Mutations in a nanobody designed against PqqD

The target was coenzyme PQQ synthesis protein D (PqqD) from Cyanobacteriota, a small protein involved in making the cofactor pyrroloquinoline quinone. The binder was a 124-residue nanobody, numbered here sequentially along its chain rather than by an antibody scheme.

Target sequence: MSLTTTISTNTTVVATPEQVSSDLAGESVILNLKTGMYFGLNEVGASIWNLLQQPRSVKDICDQILDQYEVESDQCEQDVLRLLNELVESDLIEIKDVATA

Starting nanobody: QVQLQESGGGLVQAGGSLRLSCAASGRTGSFYAMGWFRQAPGKEREFVAAVSKNGGNPYYADSVKGRFTISRDNAKNTVFLQMNSLKPEDTAVYYCAGTNGSLWSESPGSFDYWGKGTQVTVSS

Computed backbone of the complex, before any changes:
């Protein structure tokens, strides 16, 4: 699936049920049950992952990260989208609402 | 400009040990994650081990679990791989890797910075 055509600020994403994850010292580790691959997330990535345990729009994710961290809004959006694209490529999140824009 | 430099490779008998080091130059901070990959002749580059900056999540490929130990010294921007009970199938070029991204995985694509590699040869 092409990531450049499916994720925008209005896109809603959620963690797939086909994984297990746990928090370790403010970071997260994830096992993809379909592929058997492990993933590690730093503190910011773990915060985003925790939001994704419920359906979230990209906009909502960015707003909440901006409230928690001292980061420029443009940089936050770029970083959030980068992580979300990596999570889609890794089959760790599902897109729930692609066409709302 | 960031560069990664491996050292400690060489020739060793099966059952022996080697310790690899990889130092990052041109940075004043630490990578979020550093790790090791290896590539045998004619094979794809494969994941060996990785560890986060806080050291709390070392992770190993199944083929090396229990024999290899990854560690890092954040003050020196250096990652180590202690390799014990070496087998001929461990023969490969070992590459150090690092990333400042939010995510790392067993995929080489999750790492942004790479060393030139160091040869490890395990004789039977």
């Amino acid at each position: 699936m092409s990531l450049t055509t499916t994720i925008s600020t209005n896109t809603t994403v959620v963690a797939t049920p086909e994984q297990v994850s746990s928090d370790l010292a403010g970071e997260s580790v994830i096992l993809n049950l379909k592929t058997g691959m492990y993933f590690g997330l730093n503190e910011v990535g773990a915060s985003i992952w925790n939001l994704l345990q419920q359906p979230r729009s990209v906009k909502d994710i960015c707003d909440q990260i901006l409230d928690q961290y001292e980061v420029e809004s443009d940089q936050c959006e770029q970083d959030v989208l980068r992580l979300l694209n990596e999570l889609v490529e890794s089959d760790l999140i599902e897109i729930k609402d692609v066409a709302t824009a | 400009q960031v560069q990664l430099q491996e050292s400690g490779g060489g020739l060793v008998q099966a059952g022996g040990s080697l310790r690899l080091s990889c130092a990052a130059s041109g940075r004043t901070g630490s990578f979020y994650a550093m790790g090791w990959f290896r590539q045998a002749p004619g094979k794809e580059r494969e994941f060996v081990a990785a560890v986060s900056k806080n050291g709390g999540n070392p992770y190993y490929a199944d083929s090396v679990k229990g024999r290899f130990t990854i560690s890092r010294d954040n003050a020196k921007n250096t990652v180590f791989l202690q390799m014990n009970s070496l087998k001929p199938e461990d023969t490969a070029v070992y590459y150090c890797a690092g990333t400042n991204g939010s995510l790392w995985s067993e995929s080489p694509g999750s790492f942004d910075y790479w060393g030139k590699g160091t040869q490890v040869t395990v004789s039977s």

The site on the target ran from a strand-and-loop stretch at S22 to V29, across the strand from G36 to L41 and the loop residue N42, to a helical surface including V44, G45, I48, D79, L83 and E86. At the start, the nanobody's CDR2 faced the target's E27 and Y38, CDR1 touched G40 to N42, and CDR3 lay along the strand and reached L83. All structures and binding effects described here were computed, and none was measured. Each variant was built on, and compared with, the best design up to that point, called the working design.

1. Changing Y to W at position 32, in CDR1, left predicted affinity essentially unchanged. The tyrosine had rested against the target's G40, L41 and N42, hydrogen bonding to the backbone of L41 and N42. Tryptophan gave up those bonds but covered the same patch and extended to E27, so the broader ring may have made up the loss. The starting sequence remained the working design.

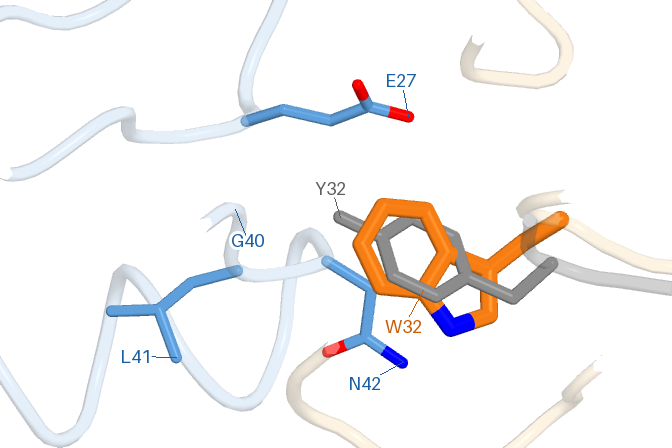
Y to W at nanobody position 32, with the old side chain in gray, the new one in orange and target residues E27, G40, L41 and N42 in blue. Here and below, any dashes link polar atoms that lie close in one sampled model; some don't hold up in repeat predictions, and the text doesn't count them.

2. With S to G at position 52, in CDR2, predicted affinity fell. The serine had hydrogen bonded to the target's E27, whereas glycine made no lasting contact. The nanobody's N54 also lost its bond to E27, Y32 its bond to the N42 backbone, and L103 its contact with L83. A polar side chain here probably helped seat the loop, and the serine was retained.

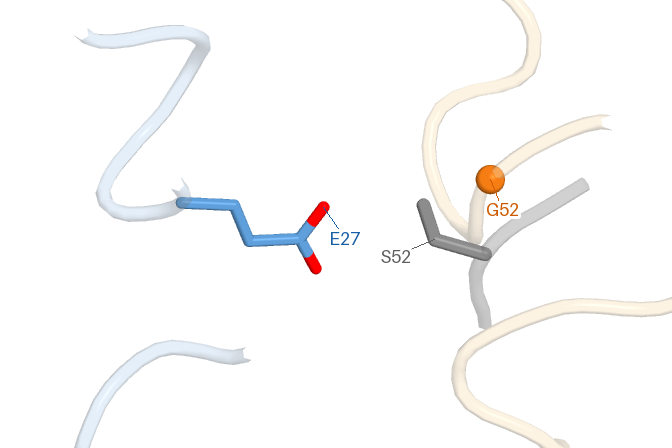
S to G at position 52, beside the target's E27.

3. Combining S to P at position 52, N to Q at position 54 and Y to M at position 59, all in CDR2, gave a far poorer predicted binder. It could not be placed reliably on the target, so its contacts were unknown. The old serine and asparagine had bonded to the target's E27, and the tyrosine had lain against Y38. Proline cannot donate a hydrogen bond, but no one mutation could be blamed. The variant was discarded.

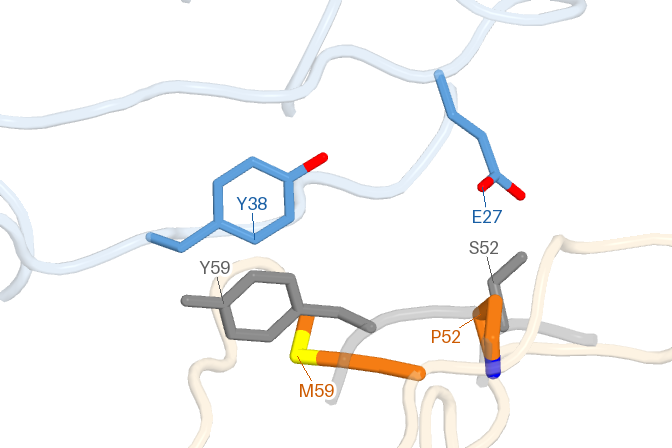
Y to M at position 59 and S to P at position 52, with the target's E27 and Y38.

4. N to S at position 54, in CDR2, made no appreciable difference to predicted affinity. Serine hydrogen bonded to the target's E27 just as asparagine had, suggesting that either small donor could serve the carboxylate. The working design kept its asparagine.

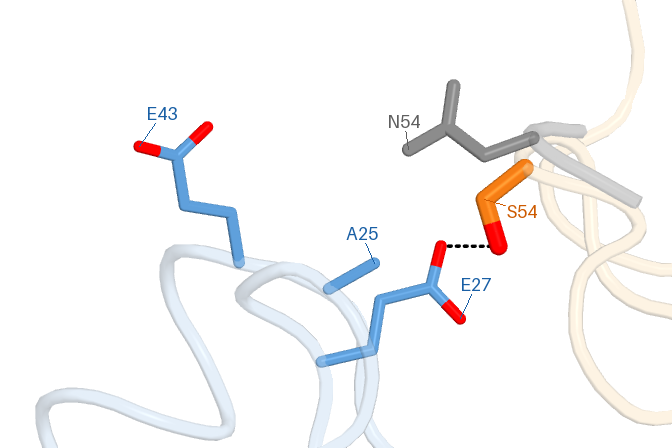
N to S at position 54, near the target's A25, E27 and E43.

5. The next variant carried S to K at position 52 in CDR2, with S to Q at position 102 and S to E at position 105 in CDR3. Predicted affinity fell steeply, and no dependable bound arrangement emerged. The serines had contacted the target's E27, N42 and L83, and F39, respectively. Longer polar or charged side chains may have been hard to accommodate, though their effects could not be separated. None was kept.

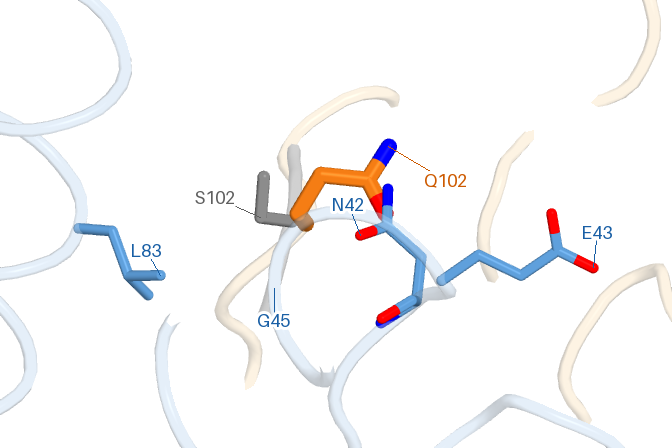
S to Q at position 102, laid onto the earlier design's pose, with the target's N42, E43, G45 and L83.

6. When S to M at position 102 was made in CDR3, predicted affinity rose. Serine had formed a backbone-to-backbone hydrogen bond with the target's N42 and touched L83. Methionine preserved these contacts and also lay against N42, V44, G45, I48 and D79. Its long, flexible, nonpolar side chain apparently filled a largely hydrophobic recess between the helices that serine was too short to occupy. This became the working design.

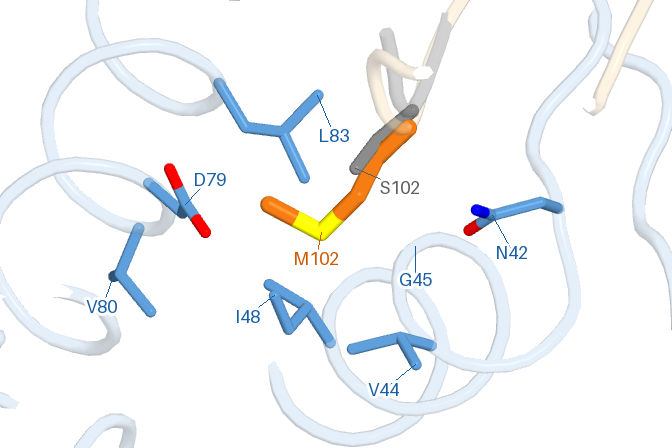
S to M at position 102, among the target's N42, V44, G45, I48, D79, V80 and L83.

7. After G to D at position 56, in CDR2, predicted affinity held about level. Glycine had only grazed the target's L24, and aspartate made no persistent contact. The position seemed peripheral enough to tolerate a charge, and the glycine stayed.

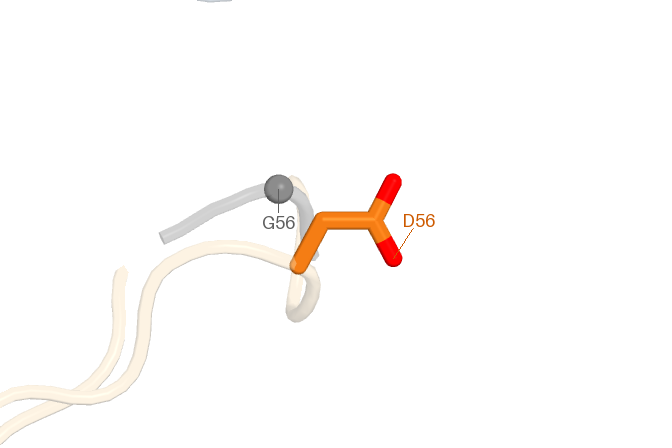
G to D at position 56, with no target residue close enough to be drawn.

8. P to T at position 58, also in CDR2, produced a poorer predicted binder. Neither residue was in regular contact with the target, so direct interactions did not explain the result. Elsewhere, the nanobody's Y59 gained contact with V29, L103 exchanged L83 for E86, and Y32 lost its bond to the N42 backbone. Proline's rigidity may have helped shape the loop, and it was retained.

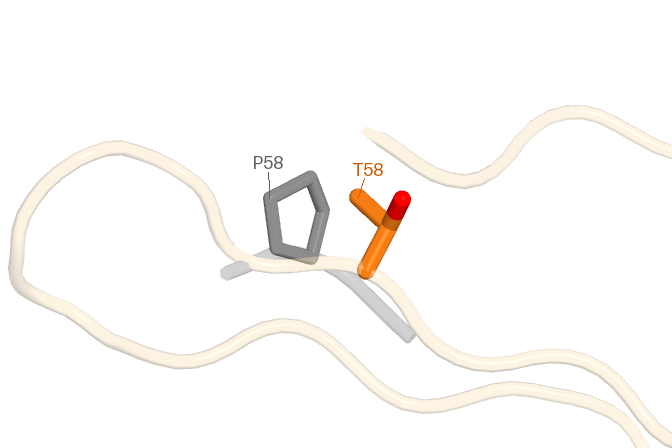
P to T at position 58, with no target residue near enough to appear.

9. Y to W at position 32, Y to G at position 59 and L to W at position 103, one mutation in each CDR, together gave a better predicted binder. W32 traded the tyrosine's backbone bonds for a hydrogen bond to the target's E27, while still covering L41 and N42. Glycine left little of the old contact with Y38, which the nanobody's framework residue K65 now met. W103 kept leucine's contacts with F39 and L83, gave up L41 and reached R82 and E86. The nanobody's N57 also left L24 and bonded to S22. A broad ring spanning strand and helix was a plausible benefit, but no mutation could take sole credit, and W32 alone had been neutral earlier. All three entered the working design.

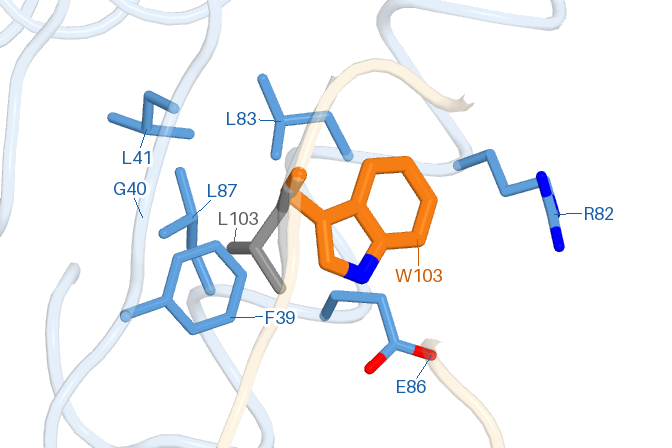
L to W at position 103, with the target's F39, G40, L41, R82, L83, E86 and L87.

10. With W to H at position 32, N to L at position 57 and W to P at position 103, again spanning the CDRs, predicted affinity fell sharply. The modelled complex was too uncertain to read. The mutations removed the rings that had covered the target's L41 and N42 and its F39 and L83, along with the amide bonded to S22. Proline might also have distorted CDR3, but the cause remained unresolved. The working design stood.

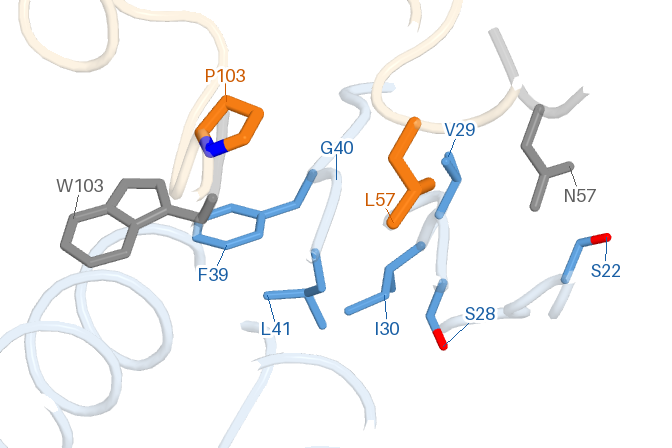
N to L at position 57 and W to P at position 103, laid onto the earlier design's pose, with target residues including S22, V29, F39 and L41.

11. Predicted affinity fell on changing E to N at position 106, in CDR3. Glutamate had touched the target's M37 and hydrogen bonded to the Y38 backbone. Asparagine did the same and added packing and a backbone-to-backbone bond with Y38, while the nanobody's K65 also gained a bond to Y38. These contacts did not account for the decline, although the lost charge might have mattered. Glutamate was kept.

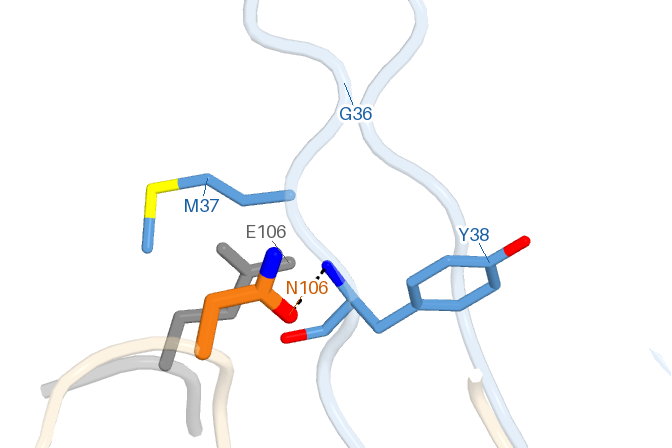
E to N at position 106, beside the target's G36, M37 and Y38.

12. N to L at position 57, in CDR2, was about neutral for predicted affinity. Asparagine had hydrogen bonded to the side chain and backbone of the target's S22 and touched V29. Leucine instead nestled against S22, D23, L24, S28 and V29, apparently exchanging polar contacts for packing of similar worth. This suggested that it had not by itself caused the drop in variant 10. It was not carried forward.

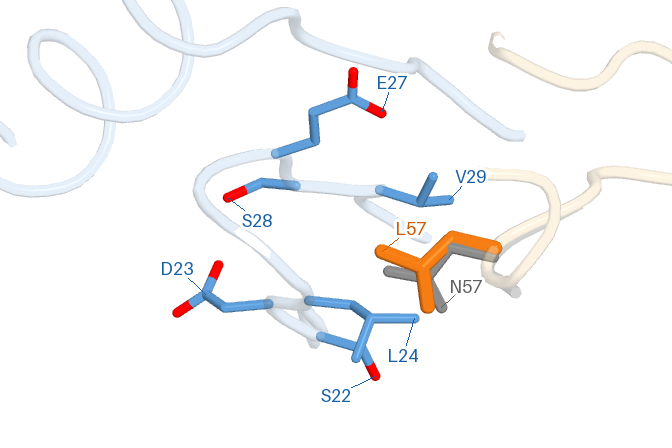
N to L at position 57, with the target's S22, D23, L24, E27, S28 and V29.

13. The variant with W to L at position 32, in CDR1, was a much poorer predicted binder. Leucine still touched the target's L41 and N42 but lost tryptophan's packing and hydrogen bond with E27, and the nanobody's K65 came away from Y38. Hydrophobicity alone seemed insufficient where tyrosine and tryptophan had each offered a flat ring and a donor. W32 stayed.

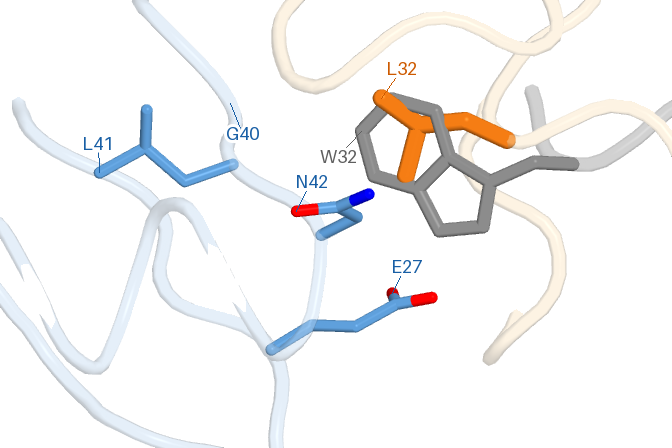
W to L at position 32, with the target's E27, G40, L41 and N42.

14. For W to N at position 32, predicted affinity also fell a long way. In place of tryptophan's contacts with the target's E27, L41 and N42, asparagine managed only a glancing touch of N42. Together with the leucine result, this pointed to a need for a large aromatic side chain, which the working design retained.

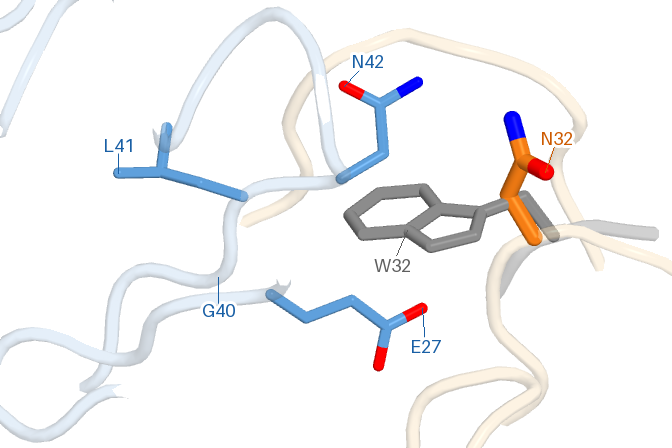
W to N at position 32, with the target's E27, G40, L41 and N42.

15. W to H at position 104, in CDR3, brought a large fall in predicted affinity. Histidine kept the contact and backbone-to-backbone bond with the target's G40 but lost tryptophan's packing against V29 and Y38. The nanobody's K65 again parted from Y38. Because glycine has no side chain, it leaves room on a strand's face, which the smaller, more polar ring probably covered poorly. W104 was kept.

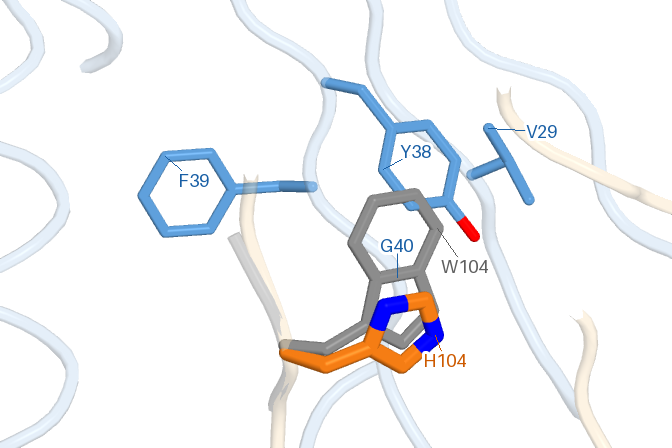
W to H at position 104, against the target's V29, Y38, F39 and G40.

16. Within CDR3, M to T at position 102, W to F at position 103 and S to M at position 105 made a far poorer predicted binder. Threonine held on to the target's N42 but lost methionine's contacts with V44, D79 and L83. Phenylalanine kept F39, L83 and E86 but not R82, and M105 touched F39 as serine had. Emptying the helical recess was a likely contributor, though it was not isolated here. The variant was set aside.

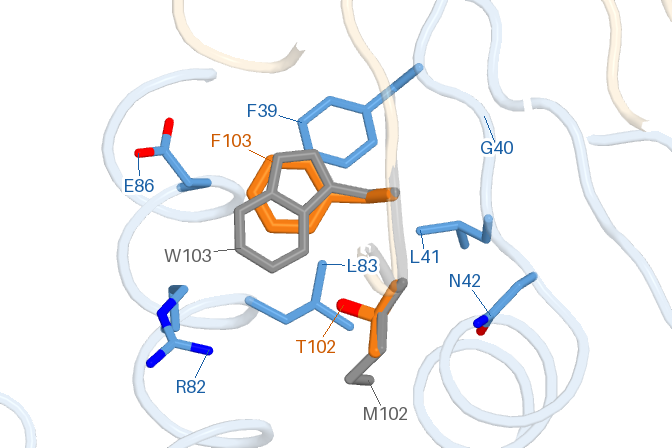
M to T at position 102 and W to F at position 103, with target residues including F39, N42, R82, L83 and E86.

17. On its own, M to L at position 102 caused predicted affinity to fall. Leucine maintained the backbone bond with the target's N42 and touched V44 and D79, but no longer packed against N42 or L83. Since it too is nonpolar, shape probably made the difference, with unbranched methionine fitting the recess more closely. Methionine remained.

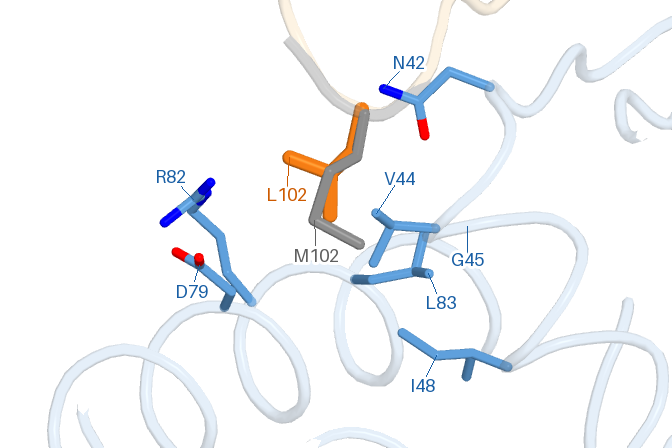
M to L at position 102, among target residues including N42, V44, D79 and L83.

18. Predicted affinity rose with S to N at position 52, in CDR2. Serine's hydrogen bond to the target's E27 gave way to one from asparagine to the S28 backbone. The nanobody's N54 gained a bond to the A25 backbone and another from its own backbone to E27, and W104 gained contact with F39. Meanwhile, W32 lost its bond to E27, and N57 lost the S22 backbone and V29. The longer amide seemed to reseat CDR2 more favorably, consistent with the cost of glycine here. This became the working design.

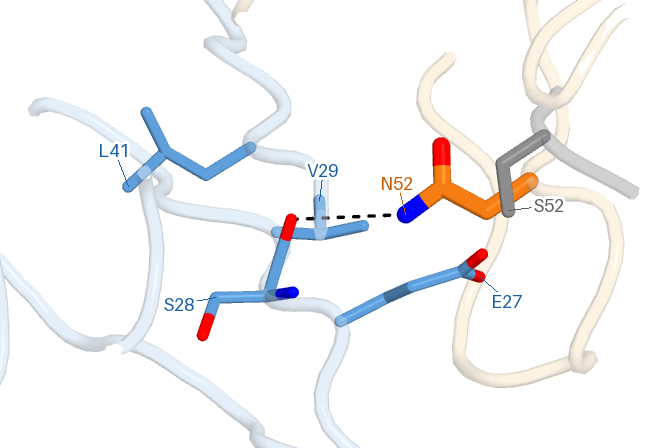
S to N at position 52, with the target's E27, S28, V29 and L41.

19. G to M at position 56 and G to F at position 59 in CDR2, with W to F at position 103 in CDR3, yielded a much poorer predicted binder. M56 now pressed against the target's L24 and F59 against V29 and Y38, where the glycines had made little contact. F103 added L41 and L87 to tryptophan's contacts, and M102 gained packing with N42 and V44. However, the nanobody's N52 and N54 lost their bonds to the S28 and A25 backbones. The added bulk may have displaced CDR2, though the smaller ring at 103 could also have contributed. None was adopted.

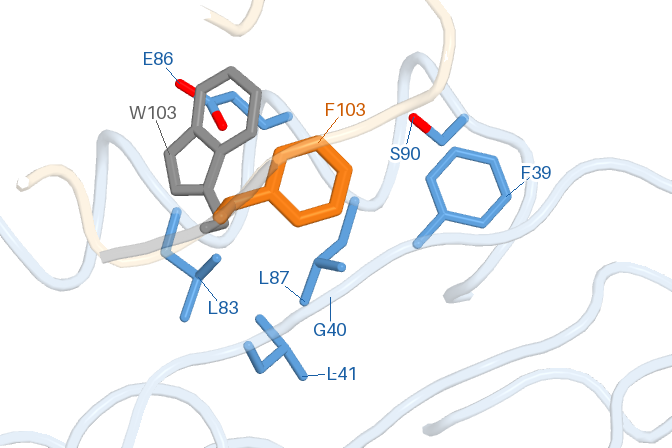
W to F at position 103, with the target's F39, G40, L41, L83, E86, L87 and S90.

The best design overall was variant 18, a far better predicted binder than the start, with a confidently modelled interface. It carried Y to W at position 32, S to N at position 52, Y to G at position 59, S to M at position 102 and L to W at position 103.

Final nanobody: QVQLQESGGGLVQAGGSLRLSCAASGRTGSFWAMGWFRQAPGKEREFVAAVNKNGGNPGYADSVKGRFTISRDNAKNTVFLQMNSLKPEDTAVYYCAGTNGMWWSESPGSFDYWGKGTQVTVSS

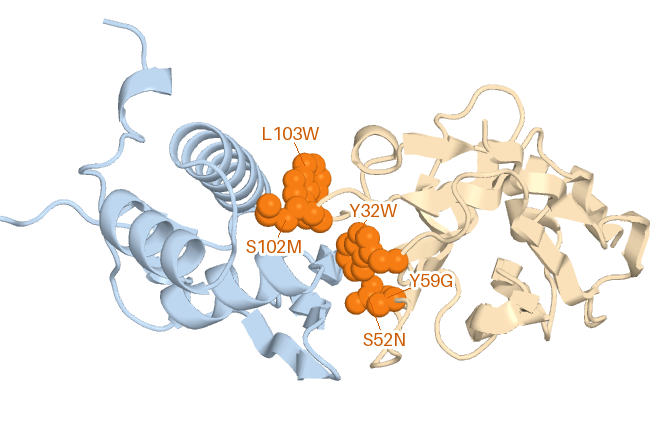
The whole final complex, with the target in pale blue, the nanobody in pale orange and the side chains that differ from the start as orange spheres.

For this target, the predictions favored a CDR3 whose backbone hydrogen bonded to the target's G40 and N42 while large side chains covered the neighboring surface. That meant a long, unbranched methionine at nanobody position 102 between the helices, and tryptophan at 104 over the target's Y38 to G40. Tryptophan at 103, spanning F39, L83 and E86, belonged to the best design but was never tested alone. Glutamate was preferred to asparagine at 106, and CDR1 needed a large aromatic at 32, against the target's G40 to N42. In CDR2, the predictions favored small polar residues facing the target's A25 to S28, namely asparagine at 52 and a donor such as asparagine at 54, with proline retained at 58. Positions 56 and 57 each tolerated the one substitution tested alone. The changes to avoid were shrinking the rings at 32 or 104, using a short or branched residue at 102, removing the side chain at 52, and probably adding packing at the expense of CDR2's hydrogen bonds to the target backbone.